Fitting a minibinder to a GNAT family protein

A phenylalanine on a β-strand marks the site considered here, on a GNAT family protein from Bacillota. Leucines and isoleucines add to this nonpolar surface, while nearby loops carry charged side chains.

The target sequence is: MLEKICSPLIEFDYTGHLNLSLVMEMEKKNSRFVYVWSKDNHIDTIEDEDKLHLVIKAKSTQEIVGYIIIGGMKSKDKSLELERIVVDKKGKGYGREAIKLIKKLCFDILSYHRLWLDVFDDNEAAIKLYFNEGFVKEGLLRECKKYPEGYRSMLIMSILEHEYYNQNNQE

The starting binder, 71 residues long, is: DELDDAQSELRLLLYIFEKAIKFNGDGGDDKEQEFYKTSLKELKEVAKSNDLSKLEEALVIIQKLIREANQ

Here is the predicted structure of the unmutated complex.
């Protein structure tokens, strides 16, 4: 009846404008794997009806430990995109717990059909995490991003509604 | 604690619901949109409550409304 969208380690909250300097600092630290945006880009995202801009809070400290951008809130195909996830404190399970909550948000709360993302093909830790969380590789966007060291490729990964519920039934 | 968790969760779901509801003059049923806007306003007031039972009822209601808005 009531679906919980929190975990023992983390919870989500919407991103307030006062959080943006912290969000941008986390972004810059992770610029290998996320594009560095202007403040206006983040404000535009907060105001976009198709997007969610969320912060990840550690429950024990109420400290913001990451942020998330989700797109596709107006998708007629019920296809949600995890556009961005940044976790500032790695190795503490926050990323794994965030992905579990995003799946729950997508399928249990929004009743969507598909959750998908792209990820740099050299981001081995993230790819392993997504695979372990039940995402499936759909394809490769060859040399789609230009970086100073050369062109980089991105994997497309997704999880479908019935795969999510089969995963939960096995647990 | 359970109260803090319920308050935080309702605050998040209110944000999600506001994004999910259809709002324009040419795309939706005016009475349905007025109902969603009224519901959003009432649930925002409940989110200020320290009554866990009221918060839990509001959480059930808002999850149902989000599902309906996405149909």

All structures and outcomes here are computed, and none comes from a binding experiment. At the start, binder helix 1 lays Leu12, Tyr15 and Ile16 across a patch that includes target Phe12, Leu52 and Leu105, while helix 3 meets target Leu2, Ile109 and Leu110. Each mutant alters the working design, the highest-ranking binder so far.

What happens with Ser8→Tyr + Leu13→Ile + Ile66→Met? The mutant ranks far lower and is dropped. Binder Ser8 originally grazes target Glu11, Leu13 rests on target Ile5, and Ile66 on target Ile109 and Leu110. The mutant cannot be placed reliably, so the responsible mutation is unknown.

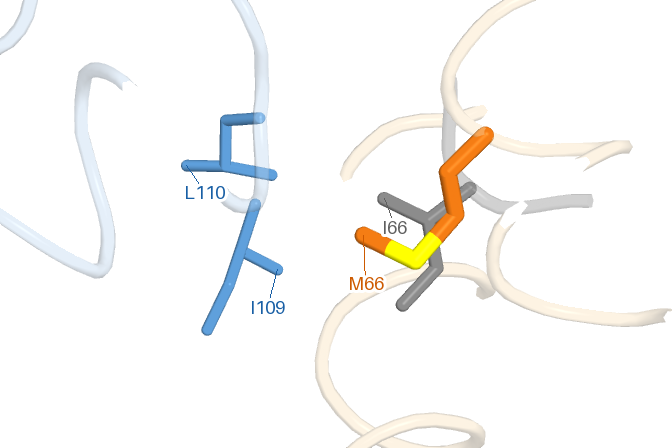
Ile66→Met beside target Ile109 and Leu110, with the old side chain gray, the new orange and the target blue. Here and below, any dashes link polar atoms that lie close in one sampled model; the text follows the consensus of the predictions, so the two can differ.

How does Arg11→Tyr + Ala20→Glu fare? It is predicted to be strongly deleterious. Tyrosine cannot keep the arginine's salt bridge to target Asp13, and glutamate adds bulk and charge where alanine just reaches target Lys74. Either could matter, but no dependable pose emerges.

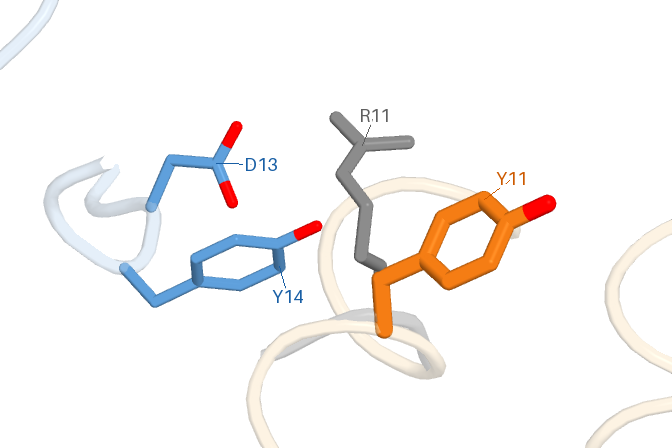
Arg11→Tyr, overlaid on the earlier pose, near target Asp13 and Tyr14.

What about Lys19→Gln + Phe23→Ala, in helix 1? This pair ranks higher and gives the new working design. Glutamine keeps the lysine's hydrogen bonds to the target backbone at Asp48 and Lys51, though not Ile46. Alanine nestles against target Met73 and Lys74, where phenylalanine has no lasting contact. A small residue may let the helix approach this loop, although neither mutation is tested alone.

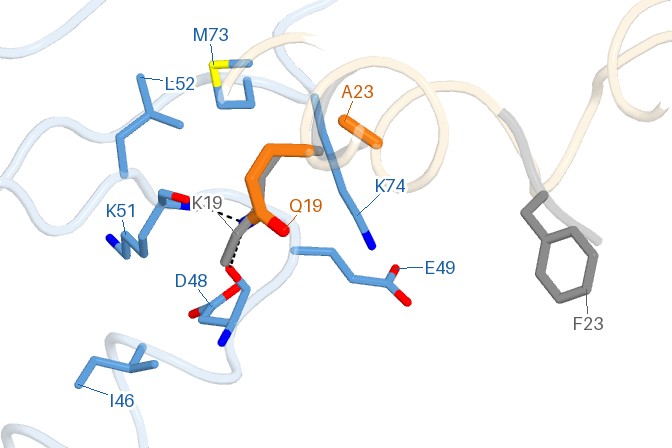
Lys19→Gln + Phe23→Ala with target Asp48, Lys51, Met73 and Lys74.

Where does Lys22→Arg + Ala23→Val + Leu59→Ala land? It ranks lower. Valine still meets target Met73 and Lys74, but position 22 now only brushes target Glu49, and position 59 nearly loses target Leu2. Thinner packing is a plausible cause.

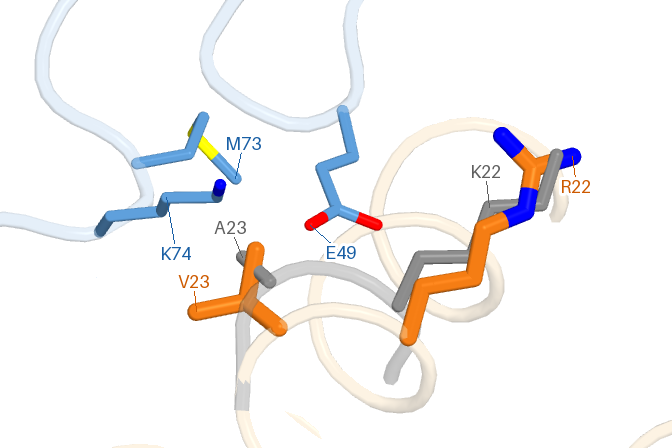
Lys22→Arg + Ala23→Val near target Glu49, Met73 and Lys74.

What follows from Glu9→Pro + Leu13→Ala? The pair is computed to be highly unfavorable. Both positions lose touch with target Ile5, including the glutamate's hydrogen bond to its backbone, and binder Asp5 loses its salt bridge to target Lys59. Proline, lacking an amide hydrogen, may also distort helix 1.

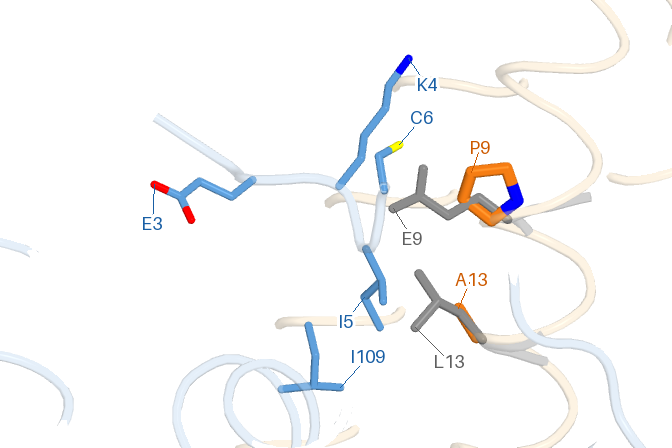
Glu9→Pro + Leu13→Ala beside target Glu3 through Cys6 and Ile109.

How does Ala23→Leu + Leu59→Lys compare? It is predicted to be deleterious. The new leucine keeps target Lys74 but loses Met73. Lysine still reaches target Leu2, though a charged residue probably suits that nonpolar partner less well.

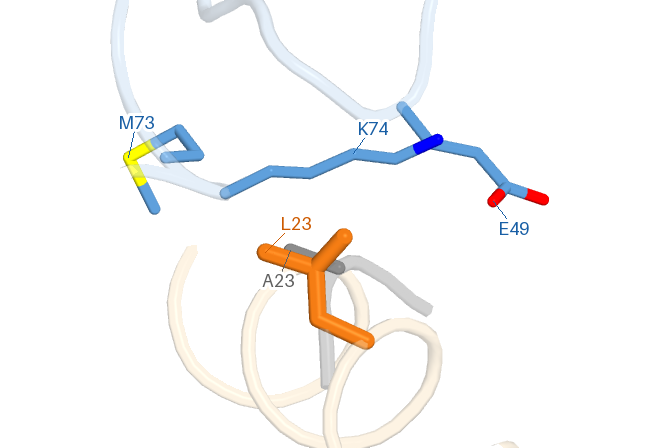
Ala23→Leu near target Glu49, Met73 and Lys74.

What does Leu12→Phe + Asn24→Arg + Ala69→Ile do? It is predicted to be beneficial, and all three mutations enter the working design. Like leucine, the new ring touches target Phe12 and Asp13, but it also spans to target Ile5 and Leu54. Binder Arg11 gains a hydrogen bond to target Tyr14, while binder Gln19 loses its bond to target Asp48. Positions 24 and 69 make no steady contact, so fuller nonpolar packing is the likeliest explanation, though unproven.

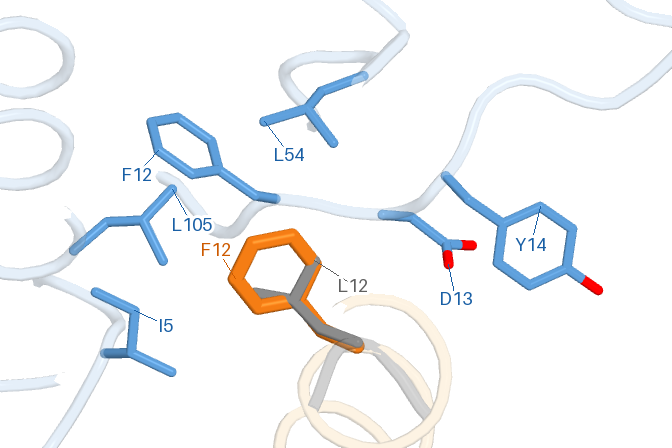
Leu12→Phe among target Ile5, Phe12, Asp13 and Leu54.

And Glu34→Lys + Ala58→Gly + Asn70→Thr? This mutant ranks lower. Threonine preserves the hydrogen bonds to target Lys78 and Leu110 and adds packing on the latter, so the contacts do not explain the drop. The other positions lie off the interface, where glycine might loosen helix 3.

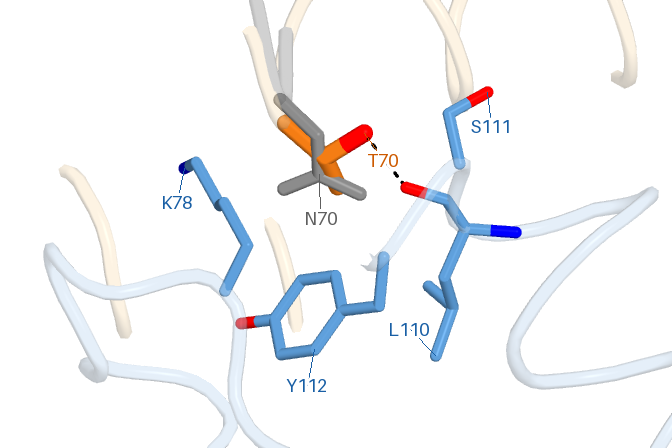
Asn70→Thr beside target Lys78 and Leu110.

What is the effect of Gln19→Lys + Gly27→Asp + Asp51→Ser? It is predicted to be neutral, and the working design stays. Lysine adds hydrogen bonds to the target backbone at Ile46 and Asp48, while the two loop positions remain clear of the target. The cost of shedding water from a charge may offset those bonds.

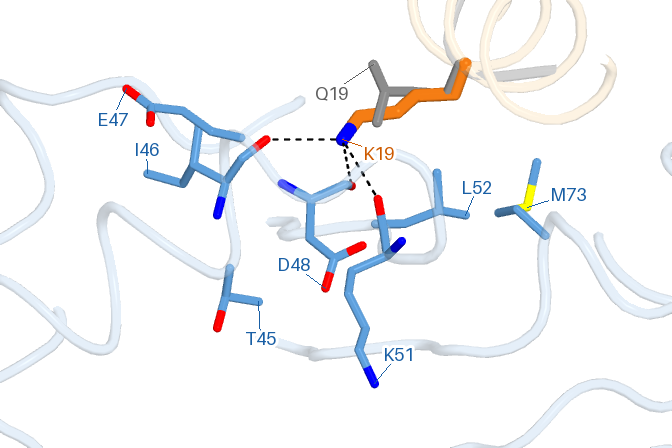
Gln19→Lys with target Ile46, Asp48 and Lys51.

How about Gly25→Lys + Leu40→Asp + Glu45→Ala? It ranks about the same and is not kept. The loop lysine forms a new salt bridge with target Glu49, and the helix 2 positions stay out of contact. The bridge may be worth little in water, or the other mutations may cancel it.

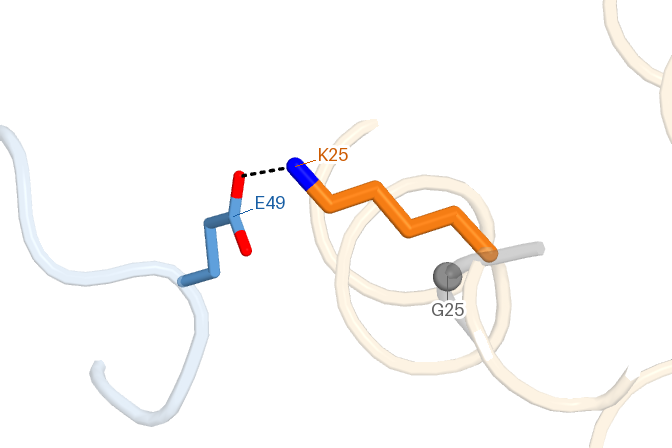
Gly25→Lys and target Glu49.

What comes of Gln19→Lys + Lys44→Gln? The ranking is essentially unchanged. Lysine again adds bonds to target Ile46 and Asp48, with position 44 off the interface. Since lysine and glutamine look interchangeable, the earlier gain from Lys19→Gln + Phe23→Ala probably owes more to alanine.

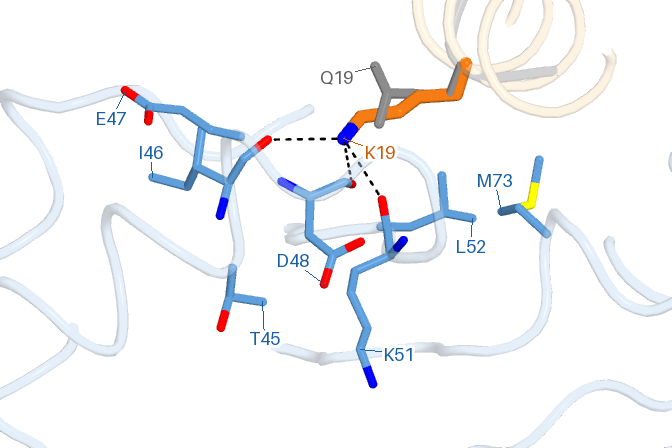
Gln19→Lys near target Ile46, Asp48 and Leu52.

How does helix 3 respond to Val60→Ile + Ile66→Phe + Arg67→Ile? The set is computed to be very unfavorable. Position 60 keeps target Leu2, but phenylalanine holds only target Ile109, losing Leu110, and the arginine's light contacts around target Asp108 vanish. The ring may fit this patch less well than a branched aliphatic chain.

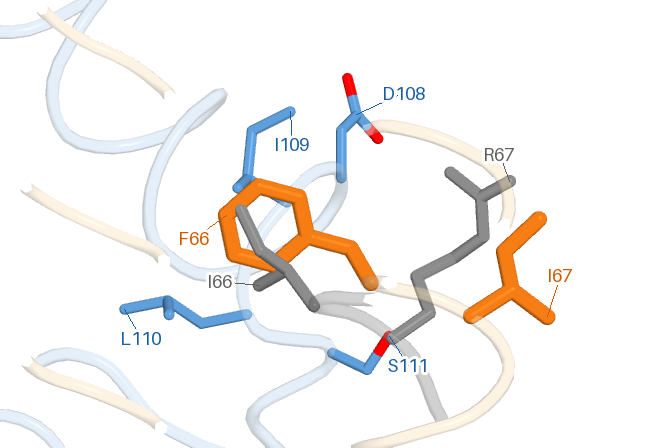
Ile66→Phe + Arg67→Ile beside target Asp108 through Ser111.

Where does Ile16→Val + Gln19→Lys stand? It is predicted to be neutral and is set aside. The shorter valine keeps target Leu105 but loses Leu52, while lysine regains its extra bonds to the target backbone. Trimming position 16 seems tolerable, at least in this pairing.

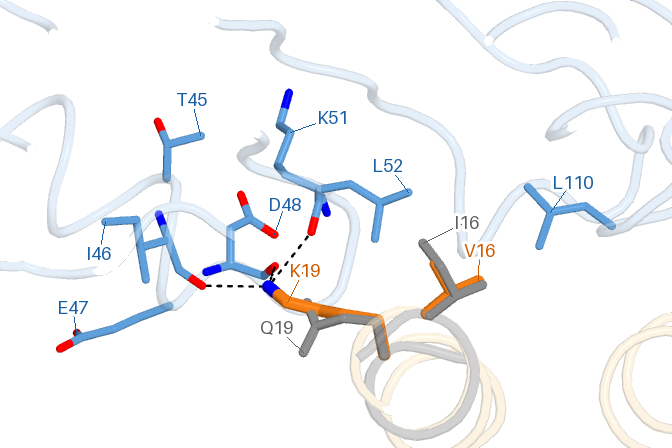
Ile16→Val + Gln19→Lys with target Ile46, Asp48 and Leu52.

What results from Gln19→Met + Ala20→Tyr? The mutant ranks far lower. Methionine touches target Leu52 and Met73 but forfeits the hydrogen bond to target Lys51. Tyrosine, replacing a glancing contact, bonds to the backbone of target Met73 and reaches Leu110. Yet binder Arg11 loses its salt bridge and hydrogen bond, suggesting that the added bulk shifts helix 1.

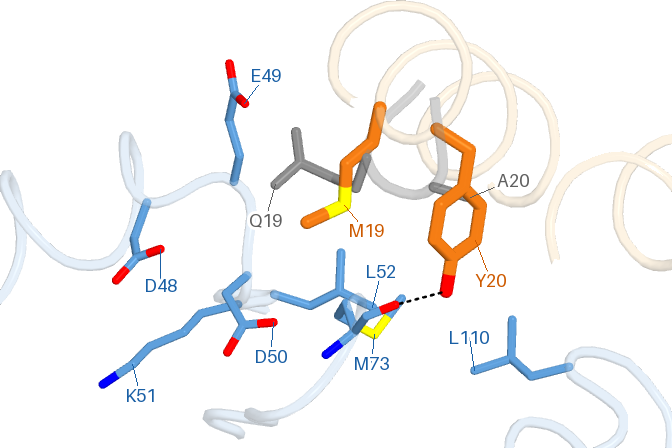
Gln19→Met + Ala20→Tyr among target Lys51, Leu52, Met73 and Leu110.

How does Asp5→Glu + Arg11→His + Ala23→Leu turn out? It is computed to be unfavorable. Glutamate adds a salt bridge to target Lys4, and leucine reaches target Glu49. However, histidine offers target Asp13 a hydrogen bond in place of a salt bridge, and binder Tyr15 and Gln19 lose their bonds to the target backbone. These losses apparently outweigh the gains.

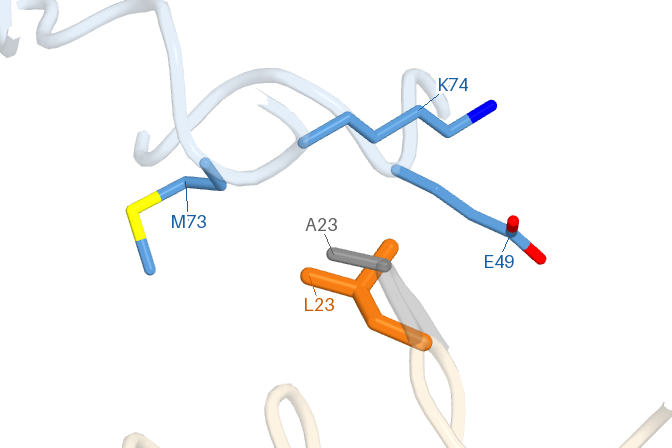
Ala23→Leu beside target Glu49, Met73 and Lys74.

What about Gln7→Lys + Asn70→Thr? The pair ranks lower. Position 7 has no steady target contact, and threonine again keeps the hydrogen bonds while leaning on target Leu110, leaving the result unexplained. Its presence in two lower-ranking mutants casts suspicion on threonine without isolating it.

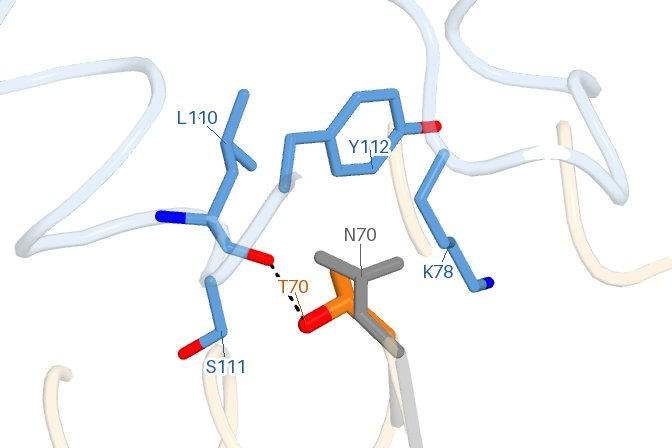
Asn70→Thr near target Lys78, Leu110 and Tyr112.

The best design overall carries Leu12→Phe + Lys19→Gln + Phe23→Ala + Asn24→Arg + Ala69→Ile. It ranks far higher than the start, with a confidently predicted interface.

Its sequence is: DELDDAQSELRFLLYIFEQAIKARGDGGDDKEQEFYKTSLKELKEVAKSNDLSKLEEALVIIQKLIREINQ

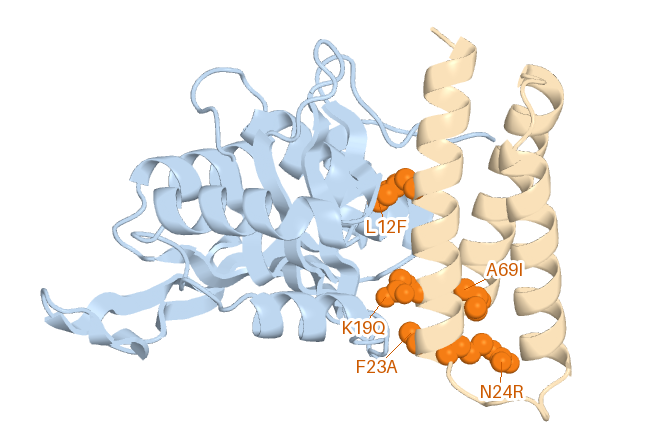
The final complex, with the target pale blue, the binder pale orange and the mutated side chains as orange spheres.

Against this target, the predictions favor a nonpolar face on binder helix 1: phenylalanine at 12, with Leu13, Tyr15 and Ile16, covering target Ile5, Phe12, Leu52, Leu54 and Leu105. Around it they favor Glu9 beside target Ile5, Arg11 paired with target Asp13, glutamine or lysine at 19 to bond with the target backbone, and alanines at 20 and 23 near target Met73. On helix 3, they favor keeping Ile66 and Asn70 by target Ile109 and Leu110. Because the mutations come in groups, the cautions are inferences: avoid proline in helix 1, bulk at 20, 23 or 66, and new contacts gained at the expense of the existing polar anchors.